Client: The target is a DUF5619 domain-containing protein from Archaeoglobales.

Target sequence: MEVEVKIKDYEIDFEKATSLANSIASNFGEAMLLSWCDYKRGVRNPDVECCGENSWEIYAKNRGGNLKIKINEDYAFMFRIQ

Starting antibody Fv: VH: DVQLQESGPSLVKPSQTLSLTCSVTGDSITSDSWSWIRKFPGNRLEYMGYVFNEEDTHYNPSLKSRISITRDTSKNQYYLDLNSVTTEDTATYYCANDLLDYWGQGTLVTVSA VL: DIVLTQSPATLSVTPGNSVSLSCRASQSVYFNLHWYQQKSHESPRLLIKYTFLRNSGIPSRFRGRGRGTRFRLSINSVETEDFGMYFCQQDFRTSVTFGGGTKLEIK

Co-folded model of the target and the binder:
Amino acid sequence: MEVEVKIKDYEIDFEKATSLANSIASNFGEAMLLSWCDYKRGVRNPDVECCGENSWEIYAKNRGGNLKIKINEDYAFMFRIQ
Amino acid sequence: DVQLQESGPSLVKPSQTLSLTCSVTGDSITSDSWSWIRKFPGNRLEYMGYVFNEEDTHYNPSLKSRISITRDTSKNQYYLDLNSVTTEDTATYYCANDLLDYWGQGTLVTVSA
Amino acid sequence: DIVLTQSPATLSVTPGNSVSLSCRASQSVYFNLHWYQQKSHESPRLLIKYTFLRNSGIPSRFRGRGRGTRFRLSINSVETEDFGMYFCQQDFRTSVTFGGGTKLEIK
């Protein structure tokens, strides 16, 4: 499942984007944030050595990640919903 | 709910291998990575490493020559083996999931002659 | 290695007052800083993940803030059940480390 949020005329930062994503995810069940990427700053979590490109997304999918939330082209978050 | 329970010896002699088991209930061990953390006397916490599968393990560099973390999916258990222990390995050992939000109760292991 | 330095080592407070605990990282950990409470003879309890997200069931009197190298955990109107050890933990990139802890005790 994937949710895409587009916000016009407002530049959202990581803290607000994370809070928004978590609030959206909580509407689908018990939500656990597994991994994310900040495209604006080029930072991803986890940044593991083994998995090449999109390692943060593969990490989450291997651990039951079943919801991706994208906020503009700036942030993406992987959740496990139970 | 996910629950974790450590088991193993409470006393190990120097130079031996410390072997602990974590039993996981309420979820399949294949759905997460599983960690070992220890707490020394004096309240210092040390992350030891995790196992996801045979090709995806991680060990704290300070332990990498002595540590092995493995799993058995048929028993829903994972294991810590710490070789060549000394009295400095005396600690409370915890198992936990990858995000460290589910912890076992902890087990005290004393290394003494 | 990313070293987390917690201060103060011990903080004495009268119930009902508010406190702030500090955690400083030796290099940037972005927002990958988490807070735990550990009471005597108990396992650590996750309070705050990713600097500012309260874990499920954590009272709103616990608040986290910071970014990069400087982080704080605030406890508004401390209750008697809040006394114990508090640890910060980072998991940025391939590193996982804990701070040395702050003991919160009754004044």

Consultant: All structures and binding outcomes here are computed predictions, with no measurements behind them.

Client: Numbering sequentially along the heavy chain (HC), light chain (LC) and target, what does LC L53D do?

Consultant: Predicted affinity decreases, so the starting design remains the baseline. LC Leu53, in CDR-L2, rests against target Thr18 on a helix. Aspartate only grazes target Asn22, and neighbouring LC Phe52 also loses its contact with Thr18. A short, charged side chain probably covers this helical surface less well than a nonpolar one.

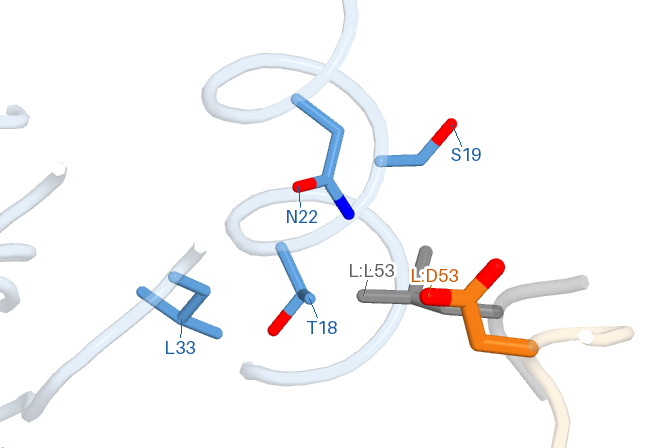
LC L53D is shown with the old side chain in gray, the new one in orange, and target Thr18, Ser19, Asn22 and Leu33 in blue. These views use one predicted model apiece and draw its polar contacts as dashes; the discussion ignores those that don't recur across predictions.

Client: What about HC L99Q, in CDR-H3?

Consultant: Predicted affinity increases, and this mutant becomes the baseline. Leucine lies against target Met32, while glutamine reaches both Met32 and Leu34 on the same strand. Elsewhere, LC Tyr30 loses contact with target Phe14, and HC Asp1 approaches the similarly charged target Glu30. Glutamine may suit the site because it combines packing with a polar tip, though no hydrogen bond appears for it here.

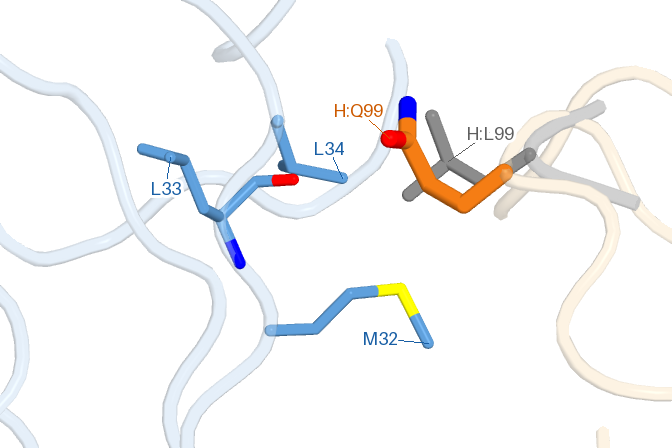
HC L99Q is shown beside target Met32, Leu33 and Leu34.

Client: How does HC S33T fare together with LC Y30F?

Consultant: The pair decreases predicted affinity and is dropped. In CDR-H1, threonine keeps the serine's hydrogen bond to target Arg63. In CDR-L1, phenylalanine still contacts target Trp36, Arg41 and Val43 and adds Phe14, but without the tyrosine hydroxyl it merely touches target Asp38 instead of hydrogen bonding to it. HC Gln99 gains a bond to the backbone of target Leu33. The missing hydroxyl or threonine's extra bulk could be responsible, and this mutant cannot separate them.

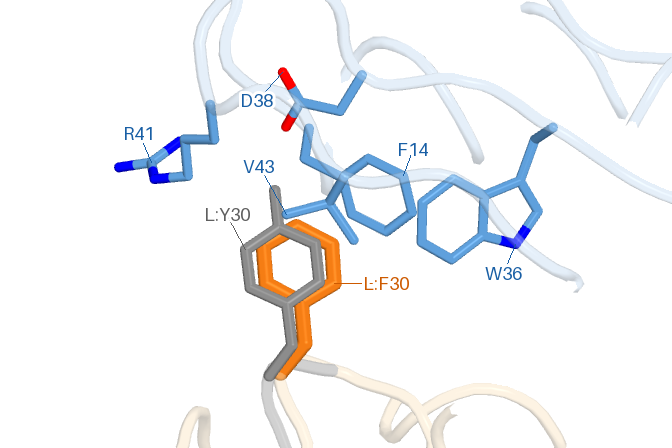
LC Y30F is shown among target Phe14, Trp36, Asp38, Arg41 and Val43.

Client: And HC S31N, in CDR-H1?

Consultant: Predicted affinity is about the same, so serine stays. The backbone of HC Ser31 hydrogen bonds to target Arg80, whereas asparagine only brushes target Arg63, Gly64 and Arg80. That backbone bond seems to contribute little.

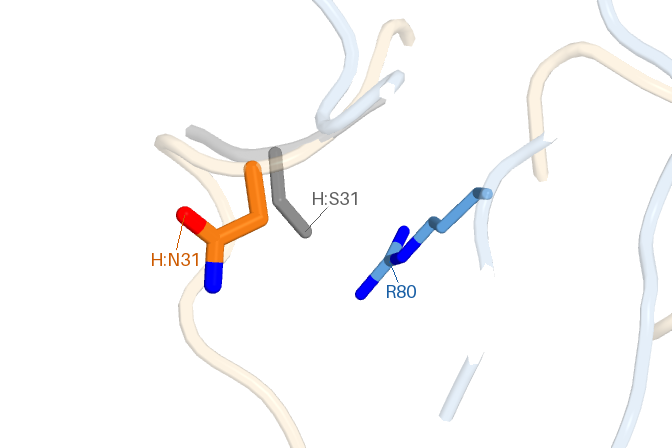
HC S31N is shown with target Arg80.

Client: What happens with HC S33L plus LC L53F?

Consultant: Predicted affinity decreases sharply, and neither is kept. In the baseline, HC Ser33 hydrogen bonds to target Arg63 and LC Leu53 sits against target Asn22. The mutant cannot be placed reliably on the target, so its contacts are unknown. Leucine cannot make serine's side-chain hydrogen bond, and both substitutions add bulk, but this pair alone does not show which matters.

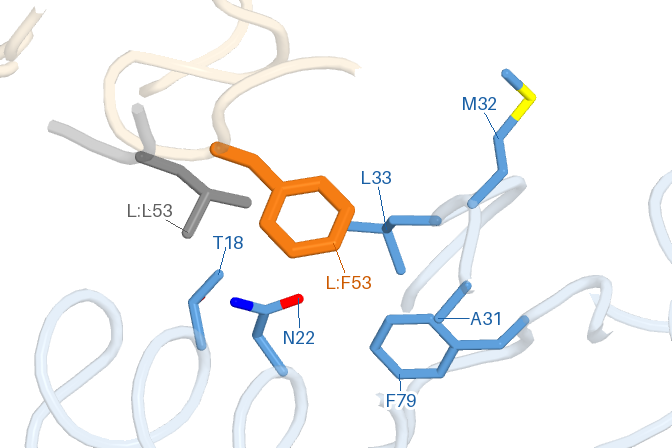
LC L53F is shown with target Thr18, Asn22, Ala31, Met32, Leu33 and Phe79.

Client: What does HC D56V do in CDR-H2?

Consultant: It decreases predicted affinity, so the baseline stands. HC Asp56 forms a salt bridge with target Arg63, while valine finds no lasting contact. The likely cost is the loss of a negative charge beside that arginine.

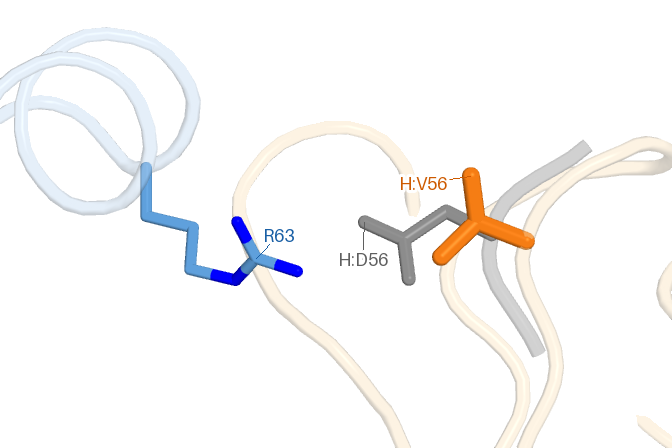
HC D56V is shown with target Arg63.

Client: How about HC D32Q with LC N32Y?

Consultant: There is a large decrease in predicted affinity, and both are discarded. In the baseline, HC Asp32 in CDR-H1 makes a salt bridge with target Arg80, and LC Asn32 in CDR-L1 hydrogen bonds to target Asn45. The mutant has no dependable modelled arrangement. Removing the charge, crowding a small polar site with a ring, or both could explain the result.

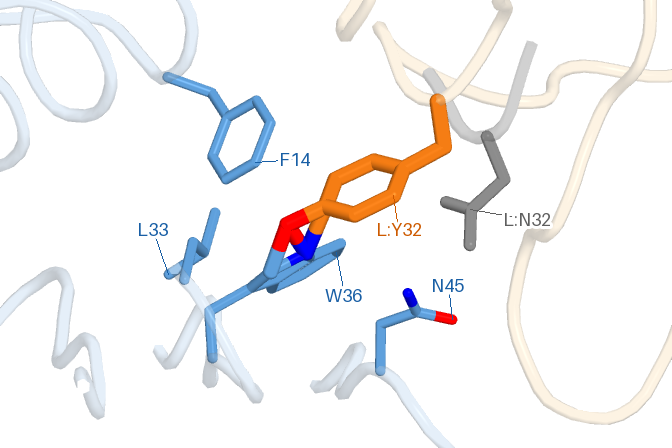
LC N32Y is shown near target Phe14, Leu33, Trp36 and Asn45.

Client: What comes of LC F52L, in CDR-L2?

Consultant: Predicted affinity increases, and the substitution joins the baseline. Phenylalanine lies across target Phe14, Glu15 and Thr18, while leucine meets Glu15 and Ser19 on that helix. The heavy chain's contacts change too: HC Asp98 gains a salt bridge to target Arg63, HC Ser33 settles against the same arginine, and HC Asp101 meets target Met32. HC Ser31 loses its backbone bond to target Arg80, and HC Asp1 is no longer near target Glu30. The smaller side chain may let the whole Fv seat more favorably.

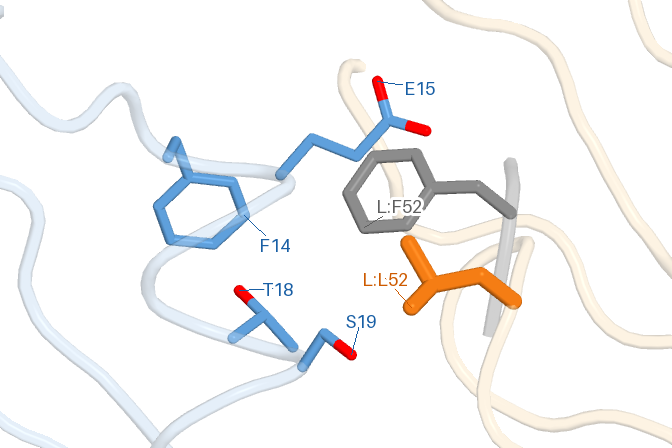
LC F52L is shown beside target Phe14, Glu15, Thr18 and Ser19.

Client: And HC D98E, in CDR-H3?

Consultant: Predicted affinity decreases greatly, so aspartate stays. Both side chains hydrogen bond to target Tyr59 and form a salt bridge with target Arg63. Glutamate, however, leans on Tyr59 instead of Arg63, and HC Ser33 also loses its packing against the arginine. The extra methylene may disturb a closely fitted polar cluster, although these modest changes do not fully explain so large a drop.

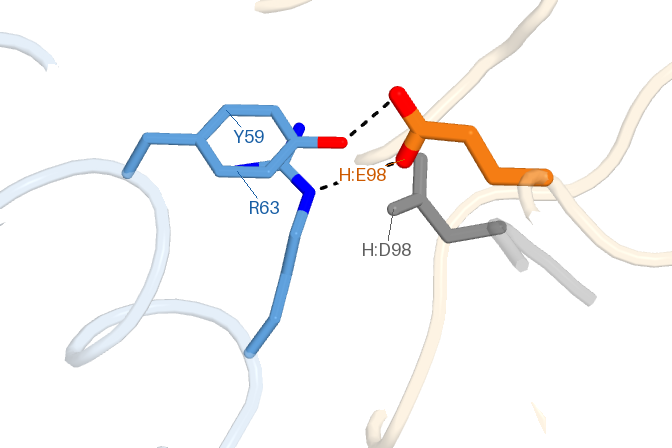
HC D98E is shown with target Tyr59 and Arg63.

Client: What do HC S31Q and HC S33E do together?

Consultant: They decrease predicted affinity steeply and are not carried forward. HC Gln31 replaces serine's faint contacts with a backbone hydrogen bond to target Arg80. HC Glu33 trades serine's hydrogen bond to target Arg63 for a salt bridge and also bonds to target Tyr59. Meanwhile, HC Asp98 loses its own bonds to those residues, and HC Gln99 loses target Leu34. Glutamate may be competing with HC Asp98 for partners, though neither substitution is isolated here. New contacts, including a salt bridge from HC Asp32 to target Arg80, do not compensate.

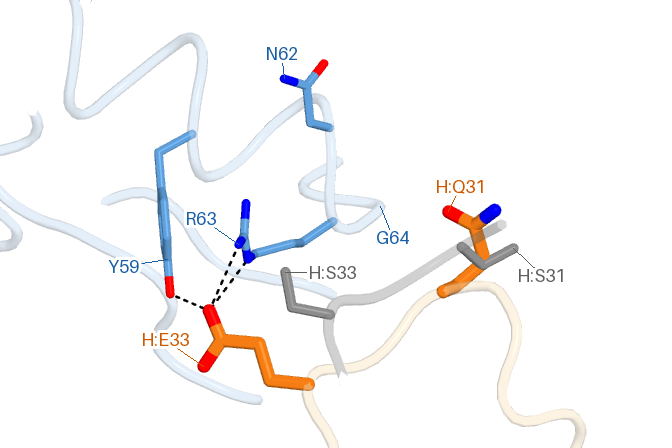
HC S31Q and HC S33E are shown with target Tyr59, Asn62, Arg63 and Gly64.

Client: How does LC F31L with LC N55H turn out?

Consultant: This mutant increases predicted affinity and becomes the baseline. In CDR-L1, leucine keeps phenylalanine's contacts with target Phe14 and Glu15 and adds Thr18. In CDR-L2, histidine only skims target Met32, as asparagine does. Target Trp36 gains a hydrogen bond from LC Asn32 and packing from LC Phe92, while LC Tyr50 switches its hydrogen bond from target Asn45 to the backbone of target Leu33. LC Leu52 and LC Leu53 lose target Glu15 and Leu33, respectively. A better overall light-chain fit is plausible, but the credit belongs to the pair.

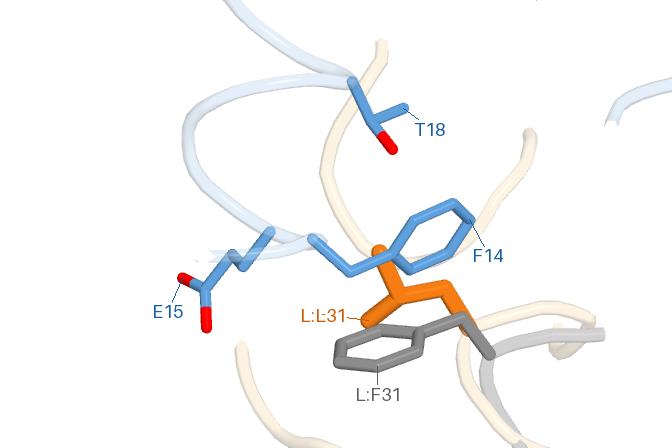
LC F31L is shown beside target Phe14, Glu15 and Thr18.

Client: What about LC L31N and LC H55L at those same positions?

Consultant: Predicted affinity decreases, so LC Leu31 and LC His55 remain. Asparagine touches target Phe14 but gives up Glu15 and Thr18, while LC Leu55 makes fuller contact with target Met32. LC Asn32 and LC Phe92 lose their contacts with target Trp36, and LC Tyr50 loses its bond to target Leu33. Reduced nonpolar coverage of the helix is a reasonable guess, but either substitution could contribute.

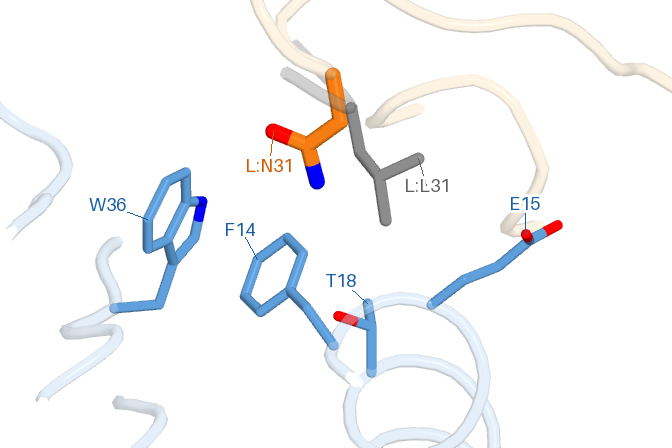
LC L31N is shown with target Phe14, Glu15, Thr18 and Trp36.

Client: What if HC Q99L restores the original leucine?

Consultant: The reversal decreases predicted affinity, and glutamine is retained. Here both side chains contact target Met32 and Leu34, so reaching Leu34 cannot by itself explain glutamine's advantage. With leucine, adjacent HC Asp98 stops packing against target Arg63. Glutamine's unbranched shape or polar end may help position the loop.

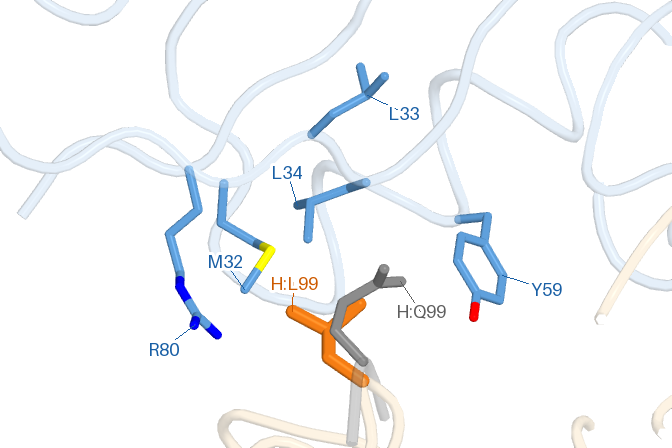
HC Q99L is shown among target Met32, Leu33, Leu34, Tyr59 and Arg80.

Client: And LC L53F on its own?

Consultant: Predicted affinity is essentially unchanged, so leucine stays. Phenylalanine keeps the contact with target Asn22 and spreads onto Thr18 and Ser19, while LC Leu52 loses target Ser19. The backbone of LC Asp91 also gains a hydrogen bond to target Asn45. Tolerance of the ring points toward HC S33L as the trouble in the earlier pair, although the baseline differs.

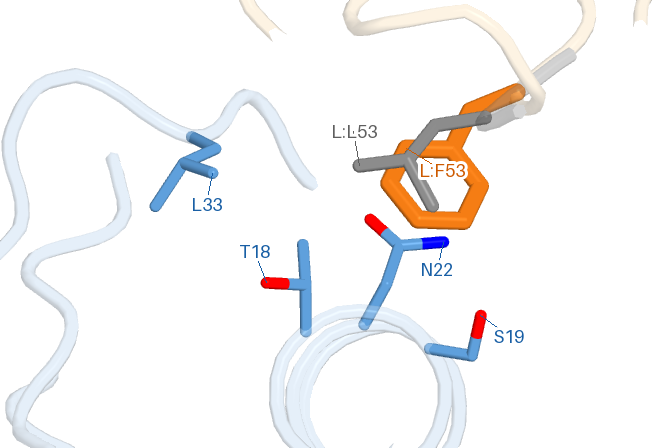
LC L53F is shown beside target Thr18, Ser19, Asn22 and Leu33.

Client: What does HC S31V do?

Consultant: Predicted affinity holds about level, and the baseline is kept. Serine lightly touches target Asn62, Arg63 and Gly64, whereas valine forms a backbone-to-backbone hydrogen bond with Gly64. As with asparagine, the side chain at this position appears to matter little.

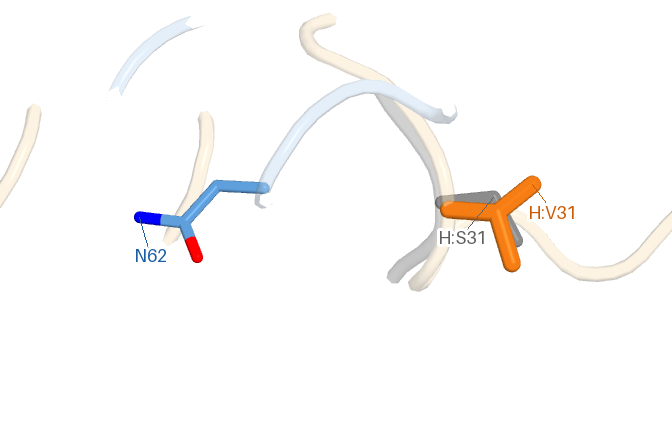
HC S31V is shown with target Asn62.

Client: Which design is best overall?

Consultant: It is the one carrying HC L99Q with LC F31L, F52L and N55H. Its predicted affinity shows a large increase over the start, and its interface is modelled with confidence.

Final sequence: VH: DVQLQESGPSLVKPSQTLSLTCSVTGDSITSDSWSWIRKFPGNRLEYMGYVFNEEDTHYNPSLKSRISITRDTSKNQYYLDLNSVTTEDTATYYCANDQLDYWGQGTLVTVSA VL: DIVLTQSPATLSVTPGNSVSLSCRASQSVYLNLHWYQQKSHESPRLLIKYTLLRHSGIPSRFRGRGRGTRFRLSINSVETEDFGMYFCQQDFRTSVTFGGGTKLEIK

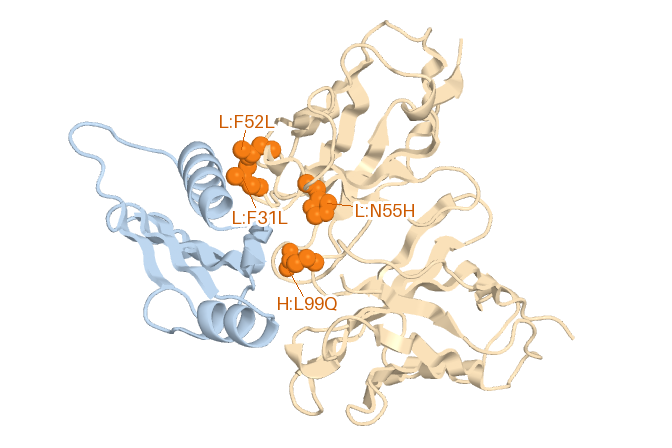
The whole final complex is shown with the target in pale blue, the binder in pale orange and the side chains that differ from the start as orange spheres.

Client: What does this target want from a binder?

Consultant: Around target Arg63, the predictions favor short polar and acidic side chains: HC Ser33 for a hydrogen bond, and HC Asp56 and Asp98 for salt bridges, with the latter also bonding to target Tyr59. HC Phe52 lies against target Asn62 and Arg63. Over the strand bearing target Met32 and Leu34, glutamine is preferred to leucine at HC position 99.

Along the target helix from Phe14 to Asn22, the predictions favor nonpolar side chains, with leucines at LC positions 31, 52 and 53. The evidence for position 31 comes only from paired substitutions, and position 53 also accepts phenylalanine. LC Tyr30 and Phe92 supply aromatic packing against target Trp36 and Val43. LC Asn32 and Tyr50 hydrogen bond to target Trp36 and the Leu33 backbone, respectively, and LC Arg93 pairs with target Asp47.

The predictions argue against lengthening HC Asp98, replacing the acid at HC position 56 with valine, or placing aspartate at LC position 53. Larger residues at HC position 33 and tyrosine at LC position 32 are also suspect, though each appears only alongside another substitution. HC position 31 accepts asparagine or valine with no clear predicted gain.